# Side-chain substitutions in a minibinder directed at a GntR-type domain

An arginine, long and positively charged, stood among the aromatic side chains of one helix in the target, the HTH gntR-type domain-containing protein from Microvirga aerophila. The sequence used may represent a single domain of that protein.

Target sequence: MINLPYTPHHLIPPEYVEAQRRLYEKFVLAGPHVIFTIPEVTAELGIPKHQVRFAFNYLHSHGLIMDDGKAGNAIAWRLKQ

The starting design was a helical minibinder of 77 residues: SLEEEAEAAAAGGDRLSIRGFRLLMSAIFRAAEQGVSEKRIHRITDRIDILQDELVEKEKVSEKVALRIAIERVMNQ

The two are predicted to dock like this:
């Protein structure tokens, strides 16, 4: 299990924190040259889209991921080096 | 201030509505300062996010506009 490199604020719901951890783990295990999109991760992880969107926003706000163009109509995200 | 964050979120276009996201976090922090319990804030957060998605789908508004409306509706219930 790969933990978040930050302490999530206690006001964030626990299931949203777990979604962030799962998403971060996915980025770290894949490495910085692999992209992910919100629709792809939503389908793969089987969690609500709004929780996935929150997780991407939170990782981005912490400077852990960056956008790198588009994959179809979706933003392509990668781990920030 | 919260109004500065709201103005920045409304003025800025971004890929994941990052400034809209900060508006949500500011609303959550304000509720906590006003004495709203942590458990209630968790439910409020979830309700806002769900309503945001519904508004985007049904009203065809931007995610930022939907978020602002969702915060207003949920926080005034």
């Amino acid at each position: 299990m790969i933990n978040l490199p930050y302490t999530p604020h206690h006001l964030i719901p626990p299931e949203y924190v777990e979604a962030q951890r799962r998403l971060y783990e996915k980025f770290v295990l894949a490495g910085p040259h692999v992209i992910f999109t919100i629709p792809e991760v939503t389908a793969e992880l089987g969690i609500p889209k709004h929780q996935v969107r929150f997780a991407f926003n939170y990782l981005h706000s912490h400077g852990l991921i960056m956008d790198d163009g588009k994959a179809g109509n979706a933003i392509a995200w990668r781990l920030k080096q | 201030s919260l109004e500065e964050e709201a103005e920045a979120a409304a003025a800025g276009g971004d890929r994941l509505s990052i400034r809209g996201f900060r508006l949500l976090m500011s609303a959550i922090f304000r509720a906590a300062e006003q004495g709203v319990s942590e458990k209630r804030i968790h439910r409020i957060t979830d309700r806002i996010d769900i309503l945001q998605d519904e508004l985007v789908e049904k009203e065809k508004v931007s995610e930022k506009v939907a978020l602002r409306i969702a915060i207003e509706r949920v926080m005034n219930q």

Every structure and every judgement about binding reported here came from computational prediction, and none was measured. Each variant was made from the best design available at that point, called the template, and was compared with it. All substitutions were in the binder.

## The first loop and the central helices

The starting design had no reliable placement on the target, so none of its residues could be assigned contacts. The first variant, T45I, exchanged a threonine in helix 3 for the more hydrophobic isoleucine. Predicted binding was essentially unchanged, and the substitution was not retained. Ile45 lay against Tyr16 and Phe54 of the target, a reasonable setting for an aliphatic side chain, but these contacts brought no evident advantage.

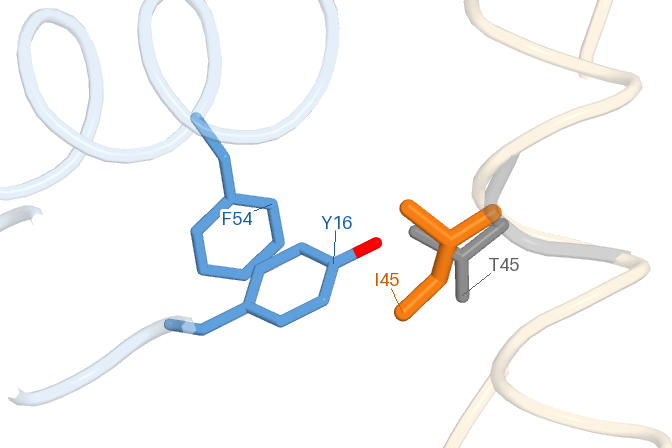
T45I beside target Tyr16 and Phe54, with the old binder laid onto the new pose, the old side chain in gray, the new one in orange and target residues in blue. Each close-up shows one of several predicted models, with close polar atoms joined by dashes; only those that persist from model to model count as bonds in the text.

L16W put a bulky indole in place of Leu16, which sat in the loop between helices 1 and 2 and had no defined partner. The predicted effect was negative. The variant also lacked a dependable pose, so no contact could account for the decline.

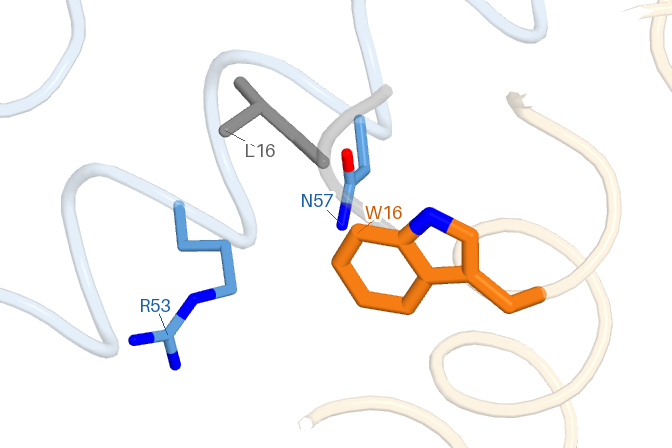
L16W near target Arg53 and Asn57, with the old binder laid onto the new pose.

The next variant combined L16F in the loop with A32R, which added a long cationic side chain to helix 2. Together they were predicted to impair binding. The binder's placement stayed uncertain, and the effects of the ring and the charge could not be separated.

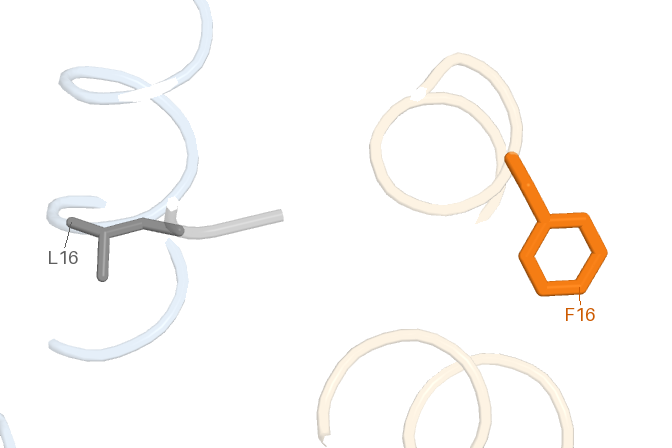
L16F, with the old binder superimposed on the new pose and no target residue close enough to draw.

L16I moved the branch point of the loop leucine, while the accompanying I18S made a hydrophobic position in helix 2 small and polar. This pair was expected to reduce affinity. Once more, no trustworthy complex emerged from which to draw an explanation.

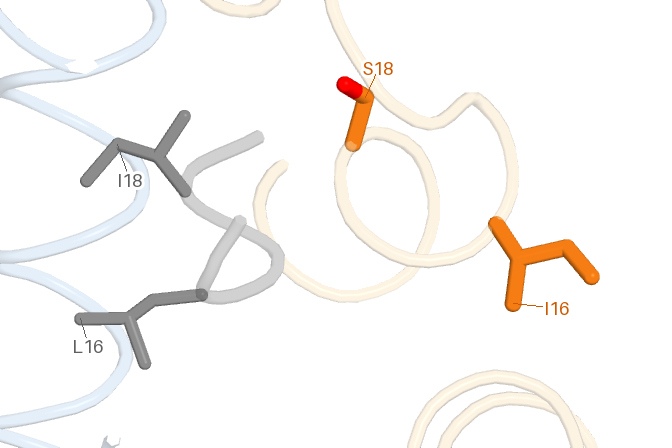
L16I and I18S, with the old binder laid onto the new pose and no target residue within drawing range.

L16Y, made alone, gave the same loop position a phenolic ring. It was predicted to be harmful, and the binding mode remained unresolved. Every variant that replaced Leu16 had thus fared worse, which suggested a preference for leucine, although only tryptophan and tyrosine were tested in isolation. The starting design remained the template.

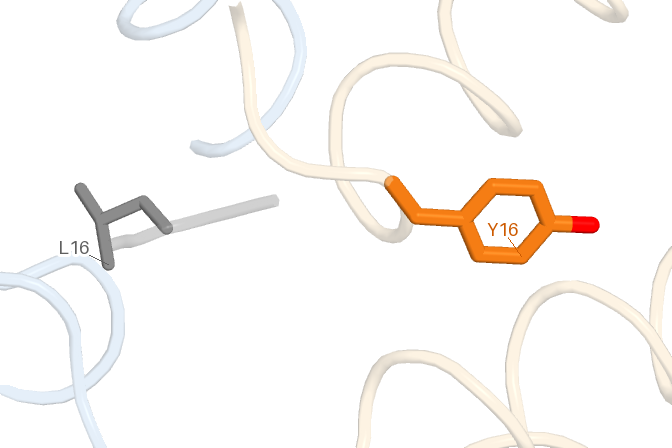
L16Y, with the old binder overlaid on the new pose and no target residue near enough to show.

F29M replaced a rigid ring in helix 2 with a flexible thioether, and D49N, in the same variant, turned a carboxylate in helix 3 into a neutral amide. Neither original residue had assignable contacts. The combination was predicted to improve binding greatly and became the template. The binder now adopted a defined pose, with Asn49 resting against target Tyr16 and His50, and Met29 just grazing target Leu11. An amide is generally cheaper to bury than a charge, and methionine may have fitted more easily than phenylalanine, but neither substitution could be credited alone.

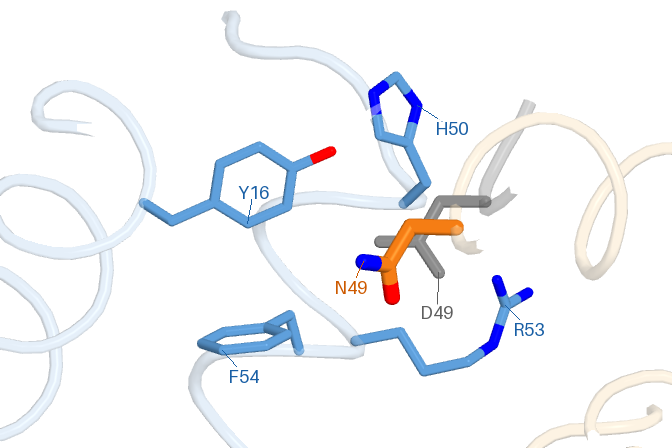
D49N among target Tyr16, His50, Arg53 and Phe54.

## Helix 3 and the amino-terminal segment of the target

E38A and D46E altered two acidic residues of helix 3. In the template, Glu38 lay against target His10, while Asp46 packed against and hydrogen-bonded to target Tyr16, close to the like charge of target Glu15. The predicted effect was negative, and the template was kept. Ala38 only brushed target His10 and Leu11. Glu46 preserved the Tyr16 interactions and added packing and a hydrogen bond with target His50, but remained near Glu15. Elsewhere, binder Met29 gained contact with target Thr7, binder His42 lost its hydrogen bond to the backbone of target Ile12, and binder Glu63 ceased to pack against target Arg53. The losses may have outweighed the gains, though either substitution could have been responsible.

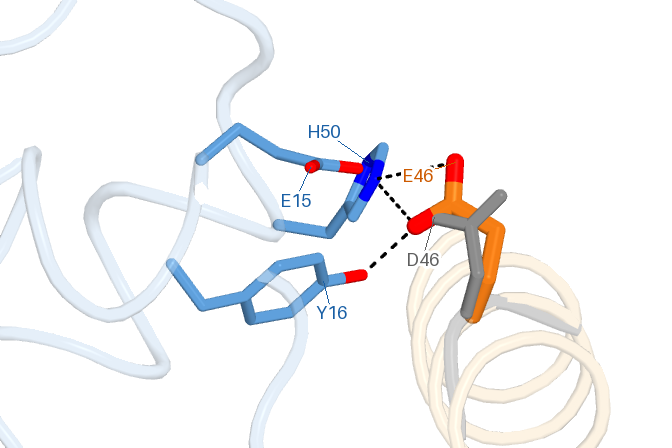
D46E with target Glu15, Tyr16 and His50.

H42L placed an aliphatic side chain one turn along from binder Glu38. The original histidine hydrogen-bonded to the target backbone at His10 and Ile12 and nestled against target Leu11, Ile12 and Pro13. The substitution was expected to reduce affinity sharply and was discarded. The binder could no longer be placed with confidence. Leucine offers nonpolar surface but no side-chain hydrogen bonds, so the imidazole had probably helped to hold helix 3 in register with this stretch of target backbone.

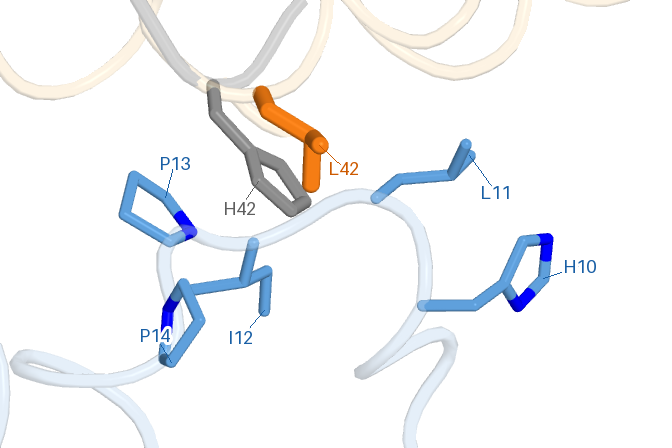
H42L alongside the target segment from His10 to Pro14.

E38F and H42F introduced phenylalanines in place of both the glutamate that touched target His10 and the histidine that engaged the adjoining backbone. This variant was predicted to be very harmful, and it too lost a well-defined pose. Phe38 may have contributed, but the result agreed with the leucine variant in suggesting that position 42 needed polar atoms, which a benzene ring could not supply. Neither substitution was carried forward.

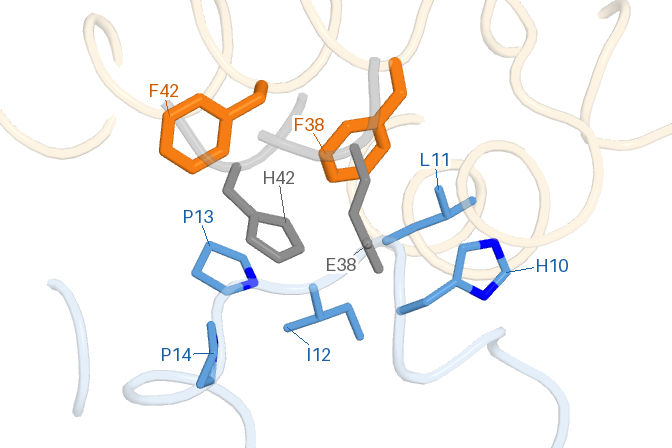
H42F and E38F beside target His10 to Pro14, with the variant laid onto the earlier design's pose.

## Around Lys49 and Arg53 of the target

G13Q added a polar side chain to the binder's first loop, where Gly13 made no persistent contact with the target. It was predicted to be harmless but offered no gain, so the template stood. Gln13 likewise found no stable partner. A salt bridge appeared elsewhere, between binder Glu57 and target Lys49, without shifting the overall result.

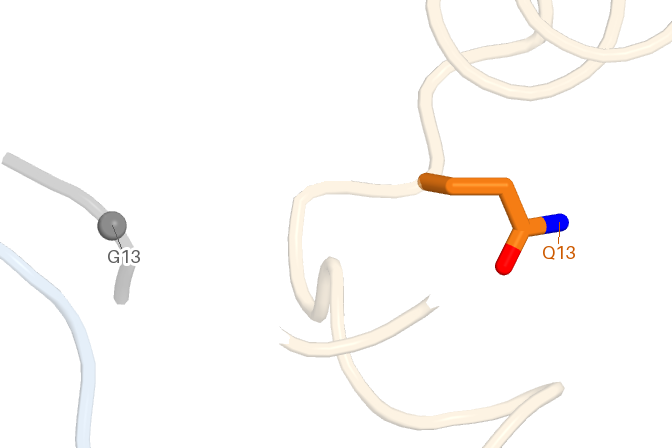
G13Q, with the old binder laid onto the new pose and no target residue close enough to draw.

Q52E converted an amide in helix 3 into a carboxylate of nearly the same shape. Gln52 had made only glancing contact with target Arg53. The substitution was expected to enhance affinity, and this variant became the template. Glu52 itself still only skimmed the arginine, but binder Glu57 formed salt bridges with target Lys49 and Arg53, and binder Leu16 settled against target His60. The hydrogen bond from binder His42 to the backbone of target Ile12 was lost. The added negative charge plausibly complemented this basic patch, since electrostatic attraction does not require close packing.

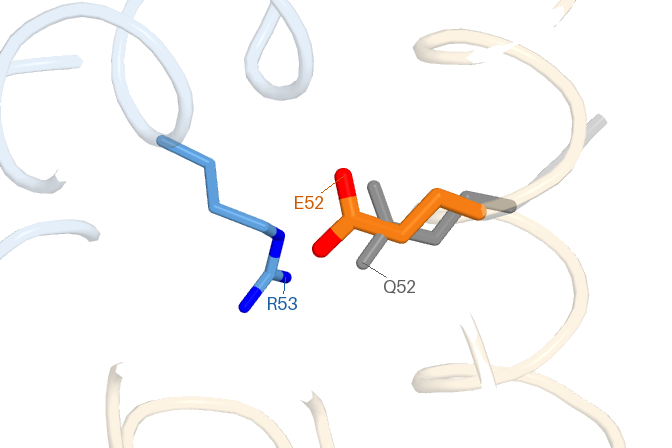
Q52E next to target Arg53.

E57D shortened the helix 3 acid that bridged target Lys49 and Arg53. It was paired with E63P in the following loop, where Glu63 had packed against and formed a salt bridge with target Arg53, besides hydrogen-bonding to target Asn57. The predicted effect was positive, and both substitutions entered the template. Asp57 kept only the bridge to Lys49, Pro63 scarcely reached Arg53, and binder Asp53 lost its own bridge to that arginine. New hydrogen bonds joined binder Asp14 to the backbone of target Ile75 and the backbone of binder Arg15 to target Arg53, while binder His42 regained its bond to target Ile12. Proline may have stiffened its loop, or the rearrangement around the arginine may have let the first loop seat more closely. The separate contributions were unknown, but the pair showed that a design could give up salt bridges and still improve in prediction.

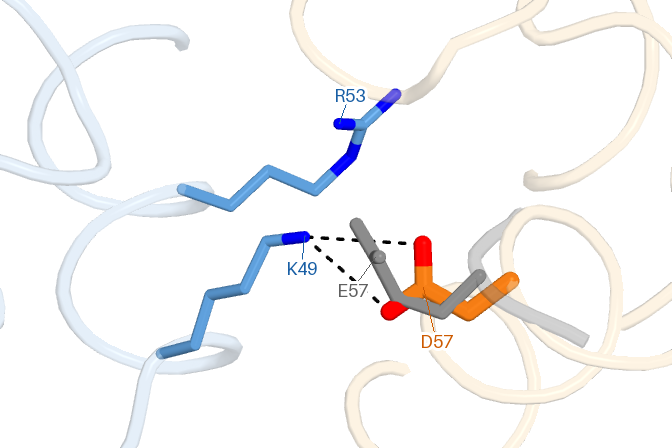
E57D with target Lys49 and Arg53.

## Helix 2 and the flanking helices

A11P introduced proline near the end of helix 1, at an alanine with no lasting target contact. Predicted binding stayed about the same, and the substitution was not adopted. Pro11 was equally uninvolved in the interface. Proline usually disrupts helices, and its tolerance here may have reflected the nearness of the loop.

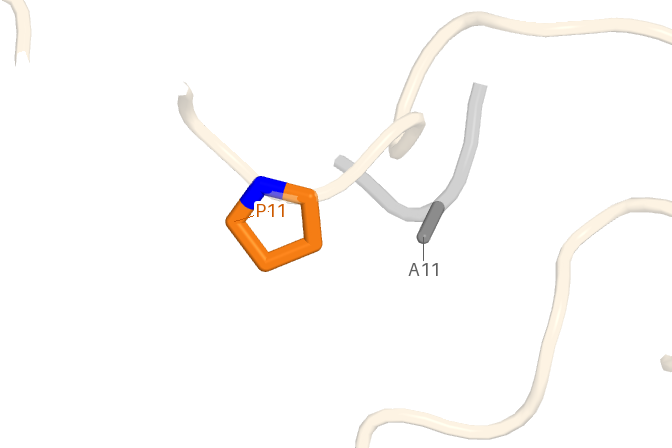
A11P, with no target residue near enough to be drawn.

A11P was then combined with R30Q, which removed a positive charge from helix 2 at another position lacking a consistent partner. The predicted effect was neutral, leaving the template in place. Neither Pro11 nor Gln30 engaged the target steadily, so the charge of binder Arg30 appeared dispensable.

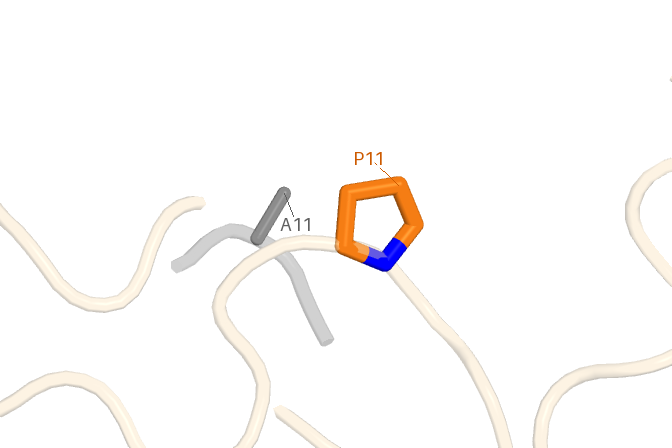
A11P in the double variant, with no target residue within drawing range.

M29L exchanged the helix 2 methionine, which by now rested on target Pro8, for a branched residue of similar size. Little change in affinity was expected, and methionine was retained. Leu29 lightly touched target Tyr6, Thr7 and Pro8. Binder Asp53 took over from Glu52 in forming a salt bridge with target Arg53, and binder His42 lost its bond to the backbone of target Ile12. Position 29 seemed able to accommodate either medium-sized nonpolar side chain.

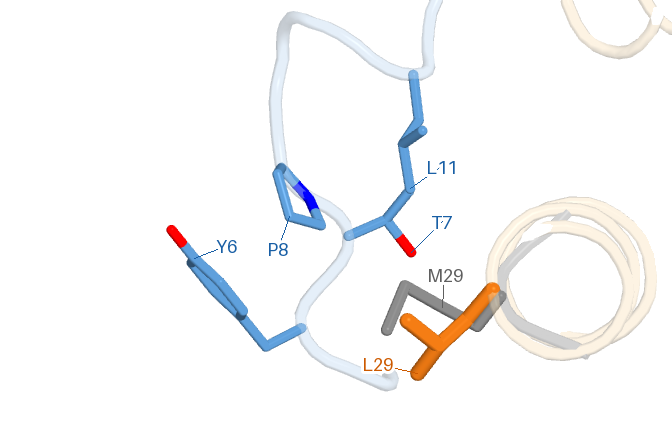
M29L near target Tyr6, Thr7, Pro8 and Leu11.

F21Y added a hydroxyl to a helix 2 ring that lay among target Phe54, Asn57, Tyr58 and Ser61, while M29F restored the starting residue where methionine met target Pro8. The pair was predicted to impair binding and was set aside. Tyr21 kept the same neighbours, whereas Phe29 lay against target His9 and Leu11. Binder Met25 left target Thr7 and Phe54 for Ile12, binder His42 lost its bond to the Ile12 backbone, and binder Asp53 gained a bridge to target Arg53. Extra bulk at either position may have disturbed the seating of helix 2, and the cost could not be assigned to one of them.

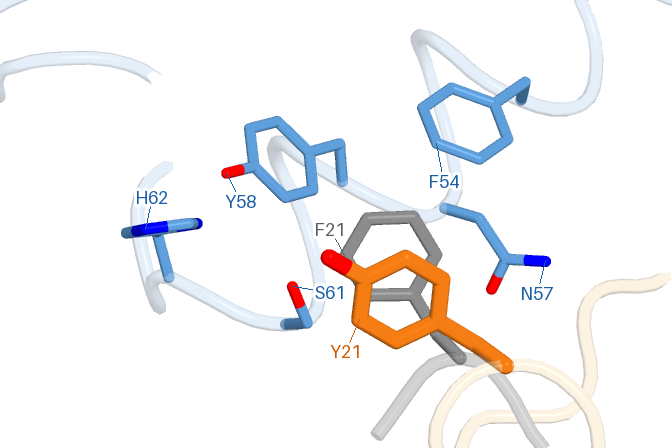
F21Y among target Phe54, Asn57, Tyr58, Ser61 and His62.

L67M placed a more flexible side chain in helix 4, where Leu67 made marginal contact with target Asn57. It was predicted to be neither helpful nor harmful and was not kept. Met67 had no regular contact with the target, although binder Leu16 gained packing against target Ile38 and binder Asp53 bridged to target Arg53. The position was probably too peripheral for so conservative an exchange to matter.

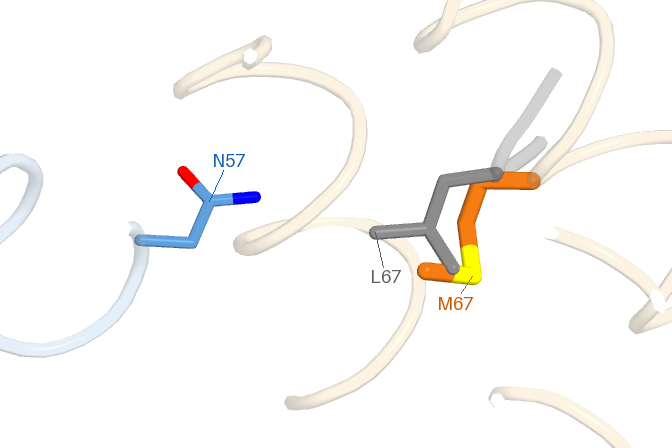
L67M with target Asn57.

## The interface as a whole

The best design overall carried F29M, D49N, Q52E, E57D and E63P. It was predicted to bind far better than the starting design, and its interface was modelled with confidence.

Final sequence: SLEEEAEAAAAGGDRLSIRGFRLLMSAIMRAAEQGVSEKRIHRITDRINILEDELVDKEKVSPKVALRIAIERVMNQ

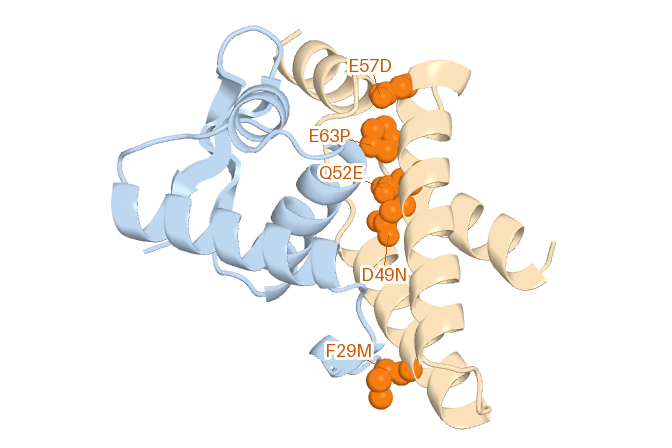
The whole final complex, with the target in pale blue, the binder in pale orange and the side chains that differ from the start as orange spheres.

The predictions favored, most clearly, a histidine at binder position 42, able to hydrogen-bond to the target backbone at His10 and Ile12 while packing along Leu11 to Pro14. The Ile12 bond came and went among tolerated variants and so seemed dispensable by itself. Along the same helix, the preferred design kept Glu38 against target His10 and Asp46 against target Tyr16, and presented a neutral Asn49 to target Tyr16 and His50.

Much of the modelled nonpolar contact came from the first loop and helix 2. Binder Leu16 met target Phe56, Asn57, His60 and Trp77, binder Ile18 met target His60 and Ser61, and binder Phe21, Leu24 and Met25 gathered around target Phe54. Methionine or leucine served at position 29. Opposite target Lys49 and Arg53, the predictions favored acidic side chains, with Glu52 supported by a single substitution and Asp57 only in company with Pro63.

The changes that the predictions most strongly disfavored were those that put a nonpolar residue at position 42. Replacing Leu16, enlarging positions 21 and 29 together, and truncating Glu38 while lengthening Asp46 also appeared best avoided, whereas the substitutions tried at positions 11, 13, 30, 45 and 67 made little computed difference.